Side chain preferences of a nanobody against a DUF4186 protein

The target was a DUF4186 domain-containing protein from Candidatus Pacearchaeota, or possibly one domain of it. Its site was a largely charged surface formed by two helices and neighbouring loops.

Target sequence: MDDIFNRLERSKFRSGIHLNEKEKNFVADKGMQKIGEDAYDIFDKKIRIKKDNDGKQTPWHGHSVFVAQHGTATCCRKCIEKWYKIPQNKVLDDNEIKFFLEIILRWIEKEAKN

Starting nanobody, 116 residues: QVQLVESGGGLVRTGGSLRLSCAASGSSFNKQRMQWYRQAPGLQREWIATIITDGSTQLASSVEGRFTGSRENEETVYLYLNNLEPEDTAVYYCEVIVIRGLRIYWGQGTQVTVSS

Here is the predicted structure of the unmutated complex.
């Protein structure tokens, strides 16, 4: 876990991605249980299986989880393969989804405190 | 920890109906949304329904108009399967995710078999 956050901090692109004030308020208004449920749905429905439009399925804004996906390099299967060494054609199992949820929620909690 | 018990599966003819139920228990279960999935042999698990804490239901497009969901109480939900087709043959699973602790709980599943 800490190893990936150290690697993300060394990336100029990834470390430059942050929640804005509207996105922080979104997290506060929804609460972490609901944010986590949304993250699970996004990963289960959009990331578990590689999409034909891989690289274009995660908006930059609109939901704070989307921003977190860009900040953690979990926005598409190409990025996941590069950063997490999971082949992009592998169907993610539940343990892999849970691992990404932990990263997403930790990233969001850190950003919400800034 | 959360325990999920599905029931109500069985063998029915095309056009038939079934009511599936899922009962949740355990020290980690709180009033939470509950989801239904199904898995046919050789296929990936498919999301079917989400039953929100207020009882409202979101349904997959593949079953919209034929299936409905309801919540009896904080621990028990139903999935009503109507106008069943052979393609609905699958094991149906109930699922709960507890975000505190990041645990995904599945029931053992209940078999639904739709004959011609």
């Amino acid at each position: 876990m800490d190893d990936i956050f150290n690697r993300l901090e060394r990336s100029k692109f990834r470390s430059g991605i942050h929640l804005n004030e509207k996105e922080k308020n979104f997290v506060a208004d929804k609460g972490m249980q609901k944010i986590g449920e949304d993250a699970y749905d996004i990963f289960d429905k959009k990331i578990r299986i590689k999409k034909d439009n891989d690289g274009k399925q995660t908006p930059w804004h609109g939901h704070s989880v989307f921003v977190a996906q860009h900040g953690t390099a979990t926005c598409c299967r190409k990025c996941i393969e590069k950063w997490y060494k999971i082949p992009q054609n592998k169907v993610l199992d539940d343990n892999e989804i849970k691992f990404f949820l932990e990263i997403i929620l930790r990233w969001i909690e850190k950003e919400a405190k800034n | 920890q959360v325990q999920l018990v599905e029931s109500g599966g069985g063998l029915v003819r095309t056009g038939g109906s079934l009511r599936l139920s899922c009962a949740a228990s355990g020290s980690s279960f709180n009033k939470q949304r509950m989801q239904w999935y199904r898995q046919a042999p050789g296929l990936q698990r498919e999301w079917i329904a989400t039953i929100i804490t207020d009882g409202s239901t979101q349904l997959a497009s593949s079953v919209e108009g034929r299936f409905t969901g309801s919540r009896e109480n904080e621990e028990t939900v139903y999935l009503y399967l109507n106008n069943l087709e052979p393609e609905d043959t699958a094991v149906y699973y109930c699922e709960v995710i507890v975000i505190r602790g990041l645990r995904i709980y599945w029931g053992q599943g209940t078999q639904v078999t739709v004959s011609s």

All structures and binding outcomes here came from a predictive model, and none was measured. Numbering is sequential along each chain and follows no antibody scheme.

One target helix carried Tyr40 among the acidic Glu37, Asp41 and Asp44, and the other presented Asp94, Lys98 and Leu101. In the starting complex, the binder's Arg33 formed a salt bridge with target Asp41, while its Glu95, Ile97 and Ile104 gathered around target Tyr40. Each variant was compared with the parent sequence, meaning the best design up to that point.

Mutating glycine 101 to asparagine in the binder's CDR3 raised predicted affinity greatly. Neither residue made a lasting contact with the target, but the pose shifted. Binder Arg33 moved off target Glu37 to lie against Tyr40, Asp41 and Asp44, while the framework's Tyr37 lost its hydrogen bond to target Asp44 and its Arg45 lost a salt bridge to target Asp94. Replacing a flexible glycine may have changed the loop's preferred shape, though the contacts did not establish a cause. This variant became the parent sequence.

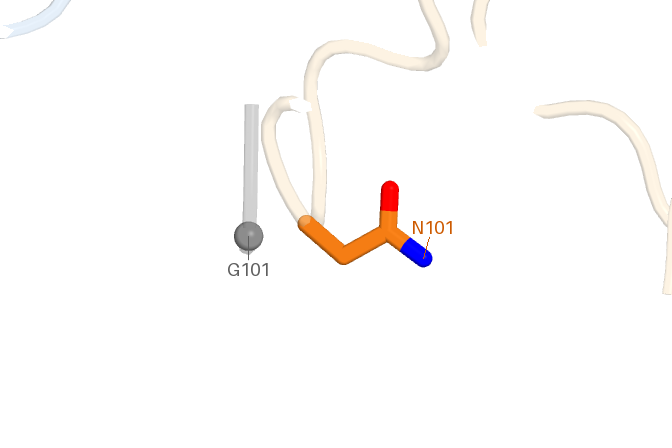
Glycine 101 to asparagine, with the old side chain gray and the new one orange; target residues, blue in the close-ups, are too distant to appear here. Each close-up shows one of several predicted models, with close polar atoms joined by dashes; the text goes by what most predictions agree on, which may be fewer bonds.

With arginine 33 changed to tyrosine in CDR1, the design ranked far lower. The arginine had formed salt bridges with target Asp41 and Asp44, and without it the model could not place the binder reliably. A neutral ring presumably could not stand in for a positive charge beside two carboxylates.

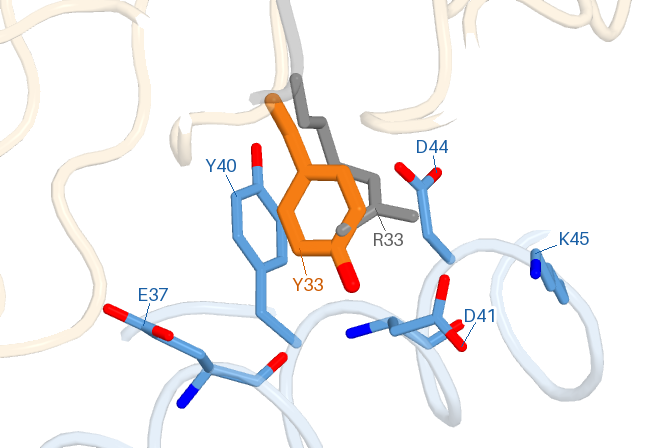
Arginine 33 to tyrosine, laid onto the parent pose, with target Glu37, Tyr40, Asp41, Asp44 and Lys45.

Isoleucine 99 to proline, in CDR3, made binding much less likely by the model. The isoleucine had covered target Gln33, Gly36, Glu37 and Tyr40, whereas proline reached only Glu37. Binder Gln35 also exchanged its hydrogen bond to target Asp44 for one to Asp94. New contacts from the binder's Arg100 and Leu102 apparently could not offset proline's shorter reach and constrained backbone.

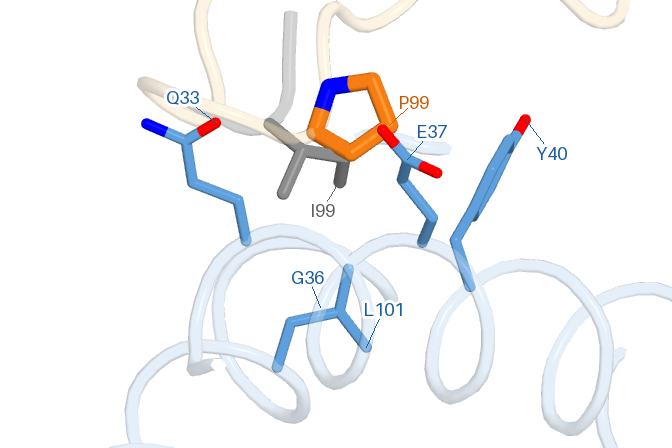
Isoleucine 99 to proline, with target Gln33, Gly36, Glu37, Tyr40 and Leu101.

Predicted affinity fell when threonine 50 in CDR2 was mutated to tyrosine. Both side chains rested against target Asp44, but only threonine hydrogen bonded to it. Tyrosine carries its hydroxyl much farther from the backbone, probably too far to serve the same carboxylate.

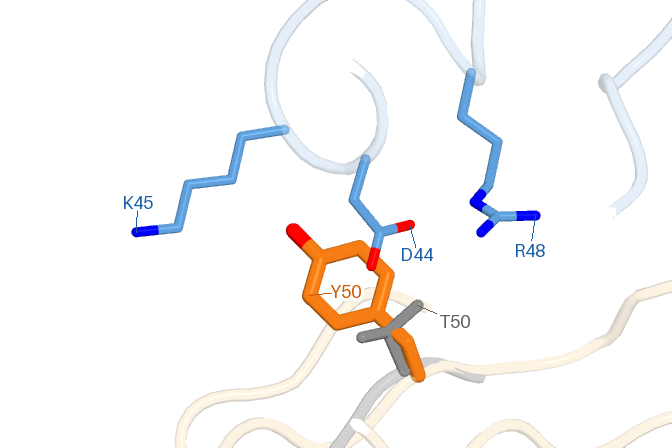
Threonine 50 to tyrosine, beside target Asp44, Lys45 and Arg48.

The CDR1 mutation of glutamine 35 to lysine ranked lower than the parent sequence. Glutamine had hydrogen bonded to target Tyr40 and Asp44. Lysine made salt bridges with Asp41 and Asp44, but the pose shifted, and binder Arg33 gave up its packing on target Tyr40, Asp41 and Asp44 to pair with Glu37. The new charge pairs seemed to be worth less than the arrangement they displaced.

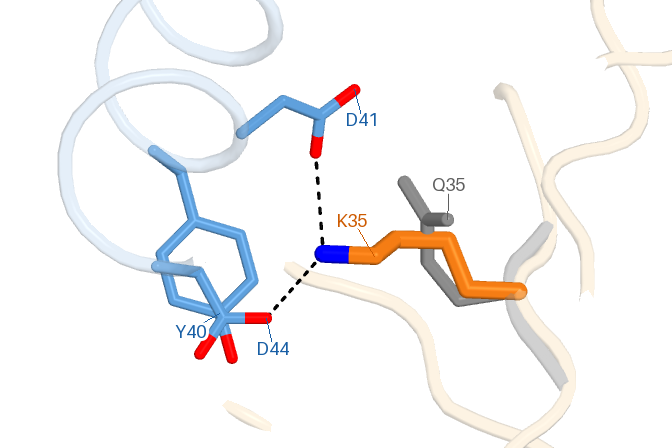
Glutamine 35 to lysine, with the parent laid onto the new pose, near target Tyr40, Asp41 and Asp44.

Changing glutamine 35 to tyrosine lowered predicted affinity sharply. The ring lay against target Tyr40 and Asp41 and hydrogen bonded to the latter, in place of glutamine's bonds to Tyr40 and Asp44. The binder again shifted, carrying its Arg33 toward target Glu37 and close to the like charge of Lys30. The ring was probably too bulky for the parent pose.

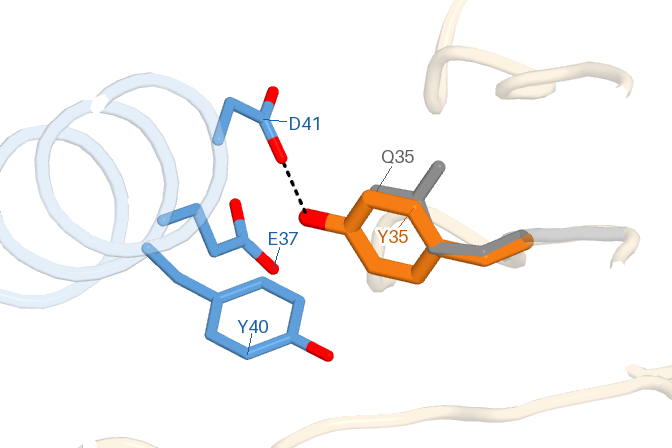
Glutamine 35 to tyrosine, with the parent laid onto the new pose, near target Glu37, Tyr40 and Asp41.

Glutamate 95 to arginine, in CDR3, left the nanobody far less likely to bind, by the model. The glutamate had sat against target Asp94, so reversing its charge might have looked helpful. Yet the arginine settled on target Tyr40 in a shifted pose, and binder Arg33 moved to target Glu37 and Asp38. Any relief of repulsion was apparently outweighed by this rearrangement.

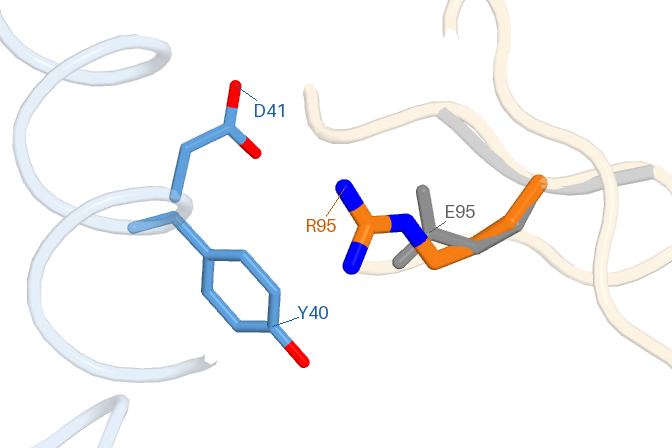
Glutamate 95 to arginine, with the parent laid onto the new pose, near target Tyr40 and Asp41.

The variant taking glutamine 35 to valine ranked far lower. Valine only grazed target Tyr40, Arg48 and Asp94, and its short, nonpolar side chain could not reproduce the hydrogen bonds to Tyr40 and Asp44. That loss likely mattered more than the contacts binder Tyr37 gained with target Asp94.

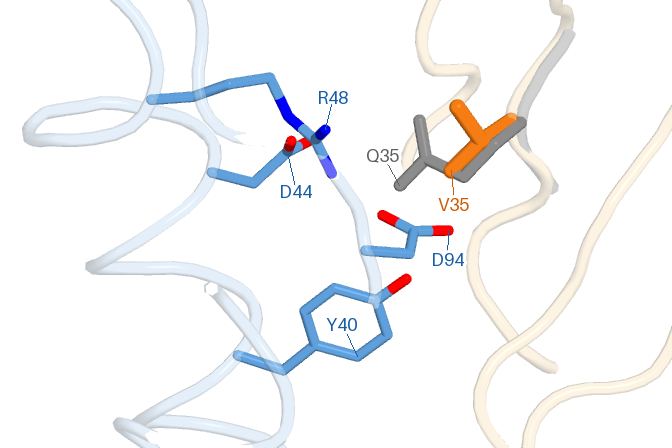
Glutamine 35 to valine, with target Tyr40, Asp44, Arg48 and Asp94.

By the model, mutating arginine 33 to asparagine made binding less likely. Asparagine found no consistent partner, the pose moved, and binder Leu102 came away from target Leu101. As with tyrosine at this position, the missing salt bridges to target Asp41 and Asp44 were the probable cost.

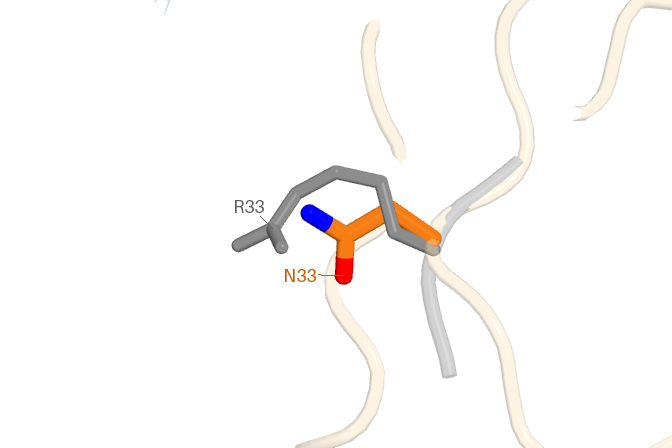
Arginine 33 to asparagine, with the parent laid onto the new pose and no target residue near enough to draw.

Predicted affinity was far lower after isoleucine 104 in CDR3 was changed to lysine. The isoleucine had nestled against target Asp94, Asn95 and Lys98. The variant yielded no dependable pose, so its contacts could not be read, but a flexible, charged chain plausibly made a poor substitute for that nonpolar bulk.

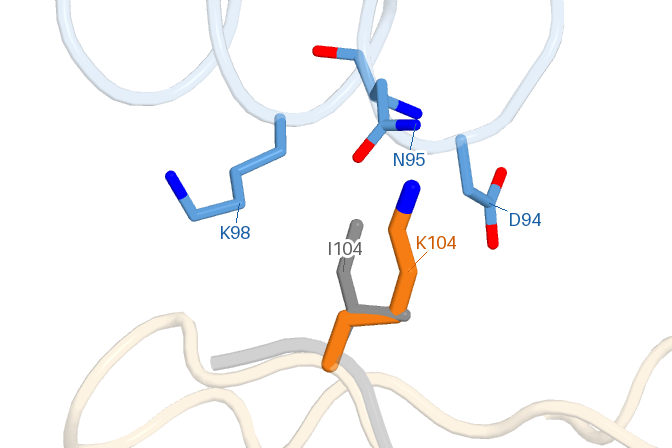
Isoleucine 104 to lysine, laid onto the parent pose, with target Asp94, Asn95 and Lys98.

Glutamine 35 to arginine ranked below the parent sequence. Arginine leaned on target Tyr40 and formed a salt bridge with Asp41, replacing the hydrogen bonds to Tyr40 and Asp44. Binder Arg33 was displaced toward target Glu37, much as it had been with lysine, which suggested that a second positive residue here competed for the same acidic patch.

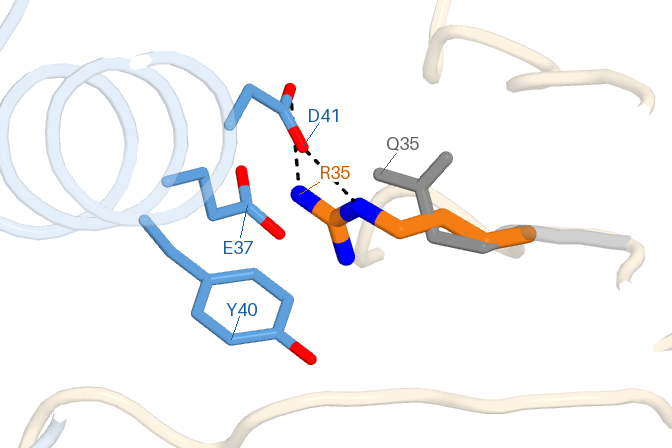
Glutamine 35 to arginine, with the parent laid onto the new pose, near target Glu37, Tyr40 and Asp41.

Shortening isoleucine 104 to valine produced a large drop in predicted affinity. Valine is only one carbon smaller, yet it scarcely reached target Asp94, Asn95 and Lys98, where isoleucine had fitted closely. Together with the lysine result, this implied that the position needed sufficient size as well as nonpolar character.

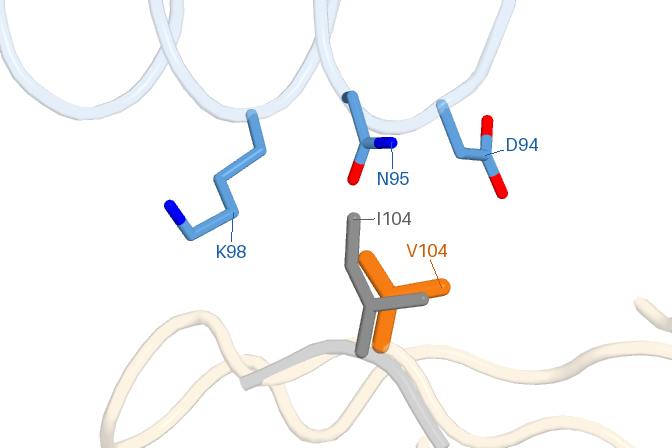
Isoleucine 104 to valine, beside target Asp94, Asn95 and Lys98.

When glutamine 35 was mutated to aspartate, the model judged binding far less likely. It could not settle on a trustworthy complex. Aspartate lacks the amide that can donate a hydrogen bond to target Asp44, and in the parent pose it would probably have been repelled by that carboxylate.

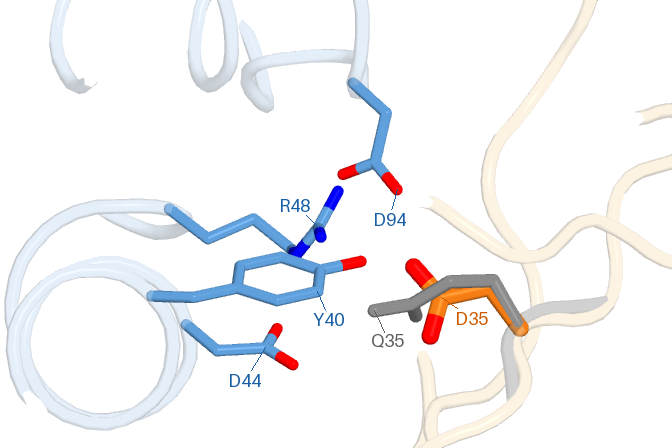
Glutamine 35 to aspartate, laid onto the parent pose, with target Tyr40, Asp44, Arg48 and Asp94.

In CDR2, isoleucine 52 to glutamate ranked lower. The isoleucine had only brushed target Lys45. Glutamate found a salt bridge with target Lys34 in a shifted pose, but also came near the like charge of Glu37. Meanwhile binder Arg33 lost its packing on target Tyr40, Asp41 and Asp44 and approached Lys34, so the new pairing seemed to cost more than it returned.

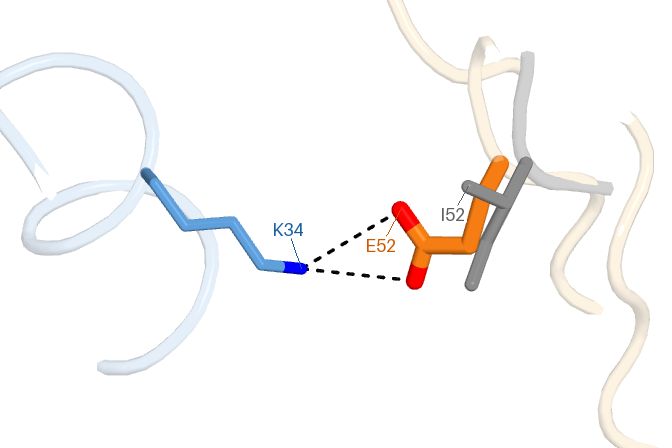
Isoleucine 52 to glutamate, with the parent laid onto the new pose, near target Lys34.

Mutating isoleucine 52 to phenylalanine gave higher predicted affinity. The ring turned a glancing contact with target Lys45 into packing on both Asp44 and Lys45, and binder Gln58 gained a hydrogen bond to target Asp44. Binder Arg33 no longer packed against that aspartate but kept its salt bridge. A larger, uncharged surface probably filled space that isoleucine had left open. Phe52 joined Asn101 in the parent sequence.

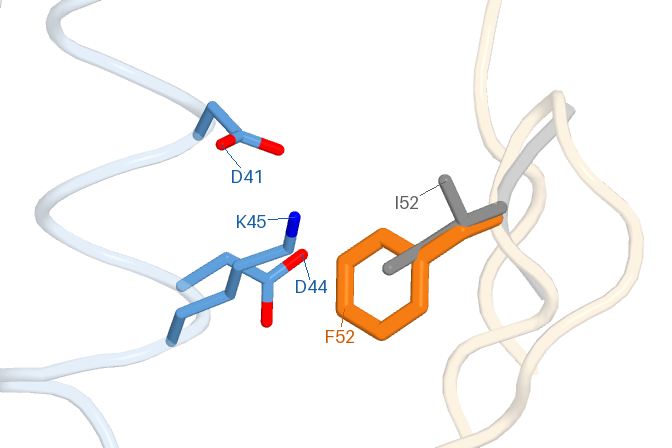
Isoleucine 52 to phenylalanine, with target Asp41, Asp44 and Lys45.

Arginine 33 to threonine ranked far below this new parent. Threonine hydrogen bonded to target Asp44, but the salt bridges to Asp41 and Asp44 were gone. The pose shifted, bringing binder Phe52 onto target Arg48 and Ile49 and breaking the hydrogen bonds from binder Gln35 to target Tyr40 and Asp44. This again pointed to the long, charged arginine as an anchor for the pose.

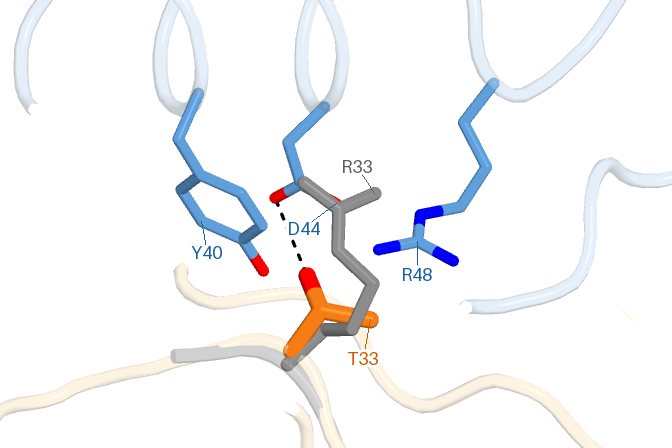
Arginine 33 to threonine, with the parent laid onto the new pose, near target Tyr40, Asp44 and Arg48.

With isoleucine 97 changed to leucine in CDR3, the nanobody was more likely to bind, by the model. Leucine kept the contacts with target Tyr40 and Asp94 and also reached Lys98, although binder Leu102 lost its packing on target Leu101. Branching one carbon farther from the backbone may have helped it span the two helices. Leu97 was carried into the parent sequence.

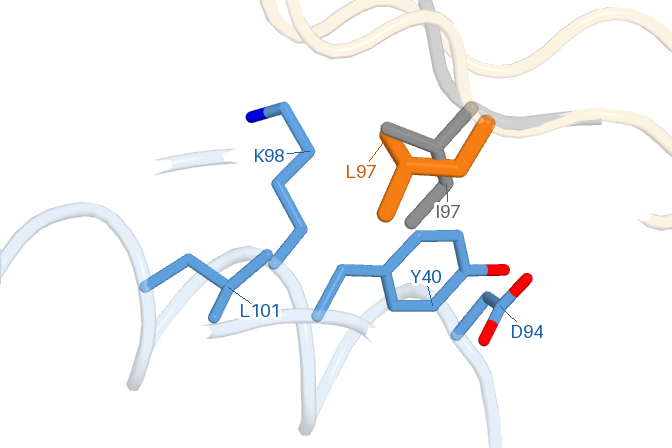
Isoleucine 97 to leucine, with target Tyr40, Asp94, Lys98 and Leu101.

Threonine 50 to lysine lowered predicted affinity greatly. Lysine replaced the hydrogen bond to target Asp44 with a salt bridge and also hydrogen bonded to Tyr40, but it lay close to the positive Arg48. The binder's Gln35 and Gln58 both lost their hydrogen bonds to target Asp44. Like tyrosine at this position, the larger side chain appeared to disturb bonding that suited a small hydroxyl residue.

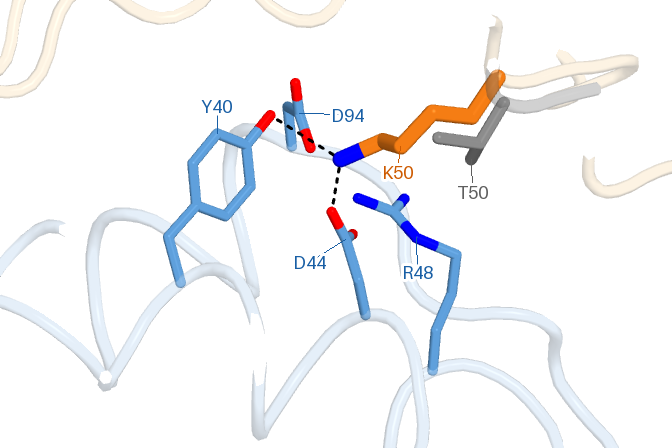
Threonine 50 to lysine, with target Tyr40, Asp44, Arg48 and Asp94.

The best design overall combined glycine 101 to asparagine, isoleucine 52 to phenylalanine and isoleucine 97 to leucine. It ranked far higher than the starting nanobody, and its interface was predicted with confidence.

Final sequence: QVQLVESGGGLVRTGGSLRLSCAASGSSFNKQRMQWYRQAPGLQREWIATIFTDGSTQLASSVEGRFTGSRENEETVYLYLNNLEPEDTAVYYCEVLVIRNLRIYWGQGTQVTVSS

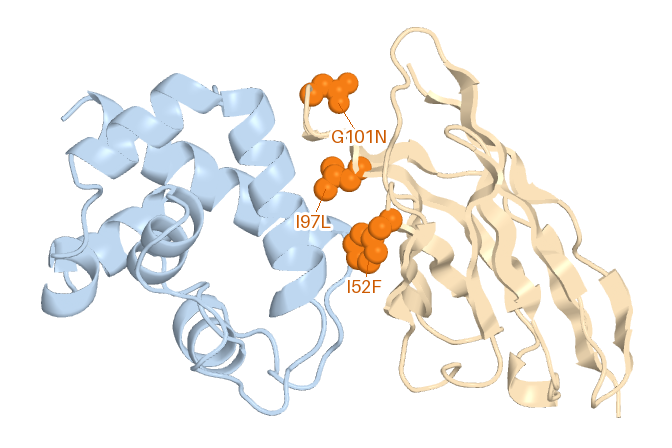
The final complex, with the target pale blue, the binder pale orange and the side chains that differ from the start as orange spheres.

The predictions favored a binder organized around target Tyr40, Asp41 and Asp44. On the binder, that meant arginine at 33 for the salt bridges, a neutral glutamine at 35 and a small threonine at 50 for hydrogen bonds, and an aromatic ring at 52, supported by Gln58. In CDR3 they favored closely fitted aliphatic side chains: Ile99 along the helix bearing target Tyr40, Ile104 on the helix bearing target Asp94 and Lys98, and Leu97 between the two. Asparagine was strongly preferred to glycine at binder position 101, despite having no steady partner. The framework's Tyr37 and Trp47 met the target's loops, but were never varied.

The predictions went against removing the binder's Arg33, replacing its Gln35, enlarging its Thr50, putting proline at 99, or shortening or charging its Ile104. Acidic as the site was, they also disfavored positive charge at binder positions 35, 50 and 95, as well as negative charge at 35 and 52. New salt bridges ranked lower when they came at the expense of the existing network around target Tyr40 and Asp44.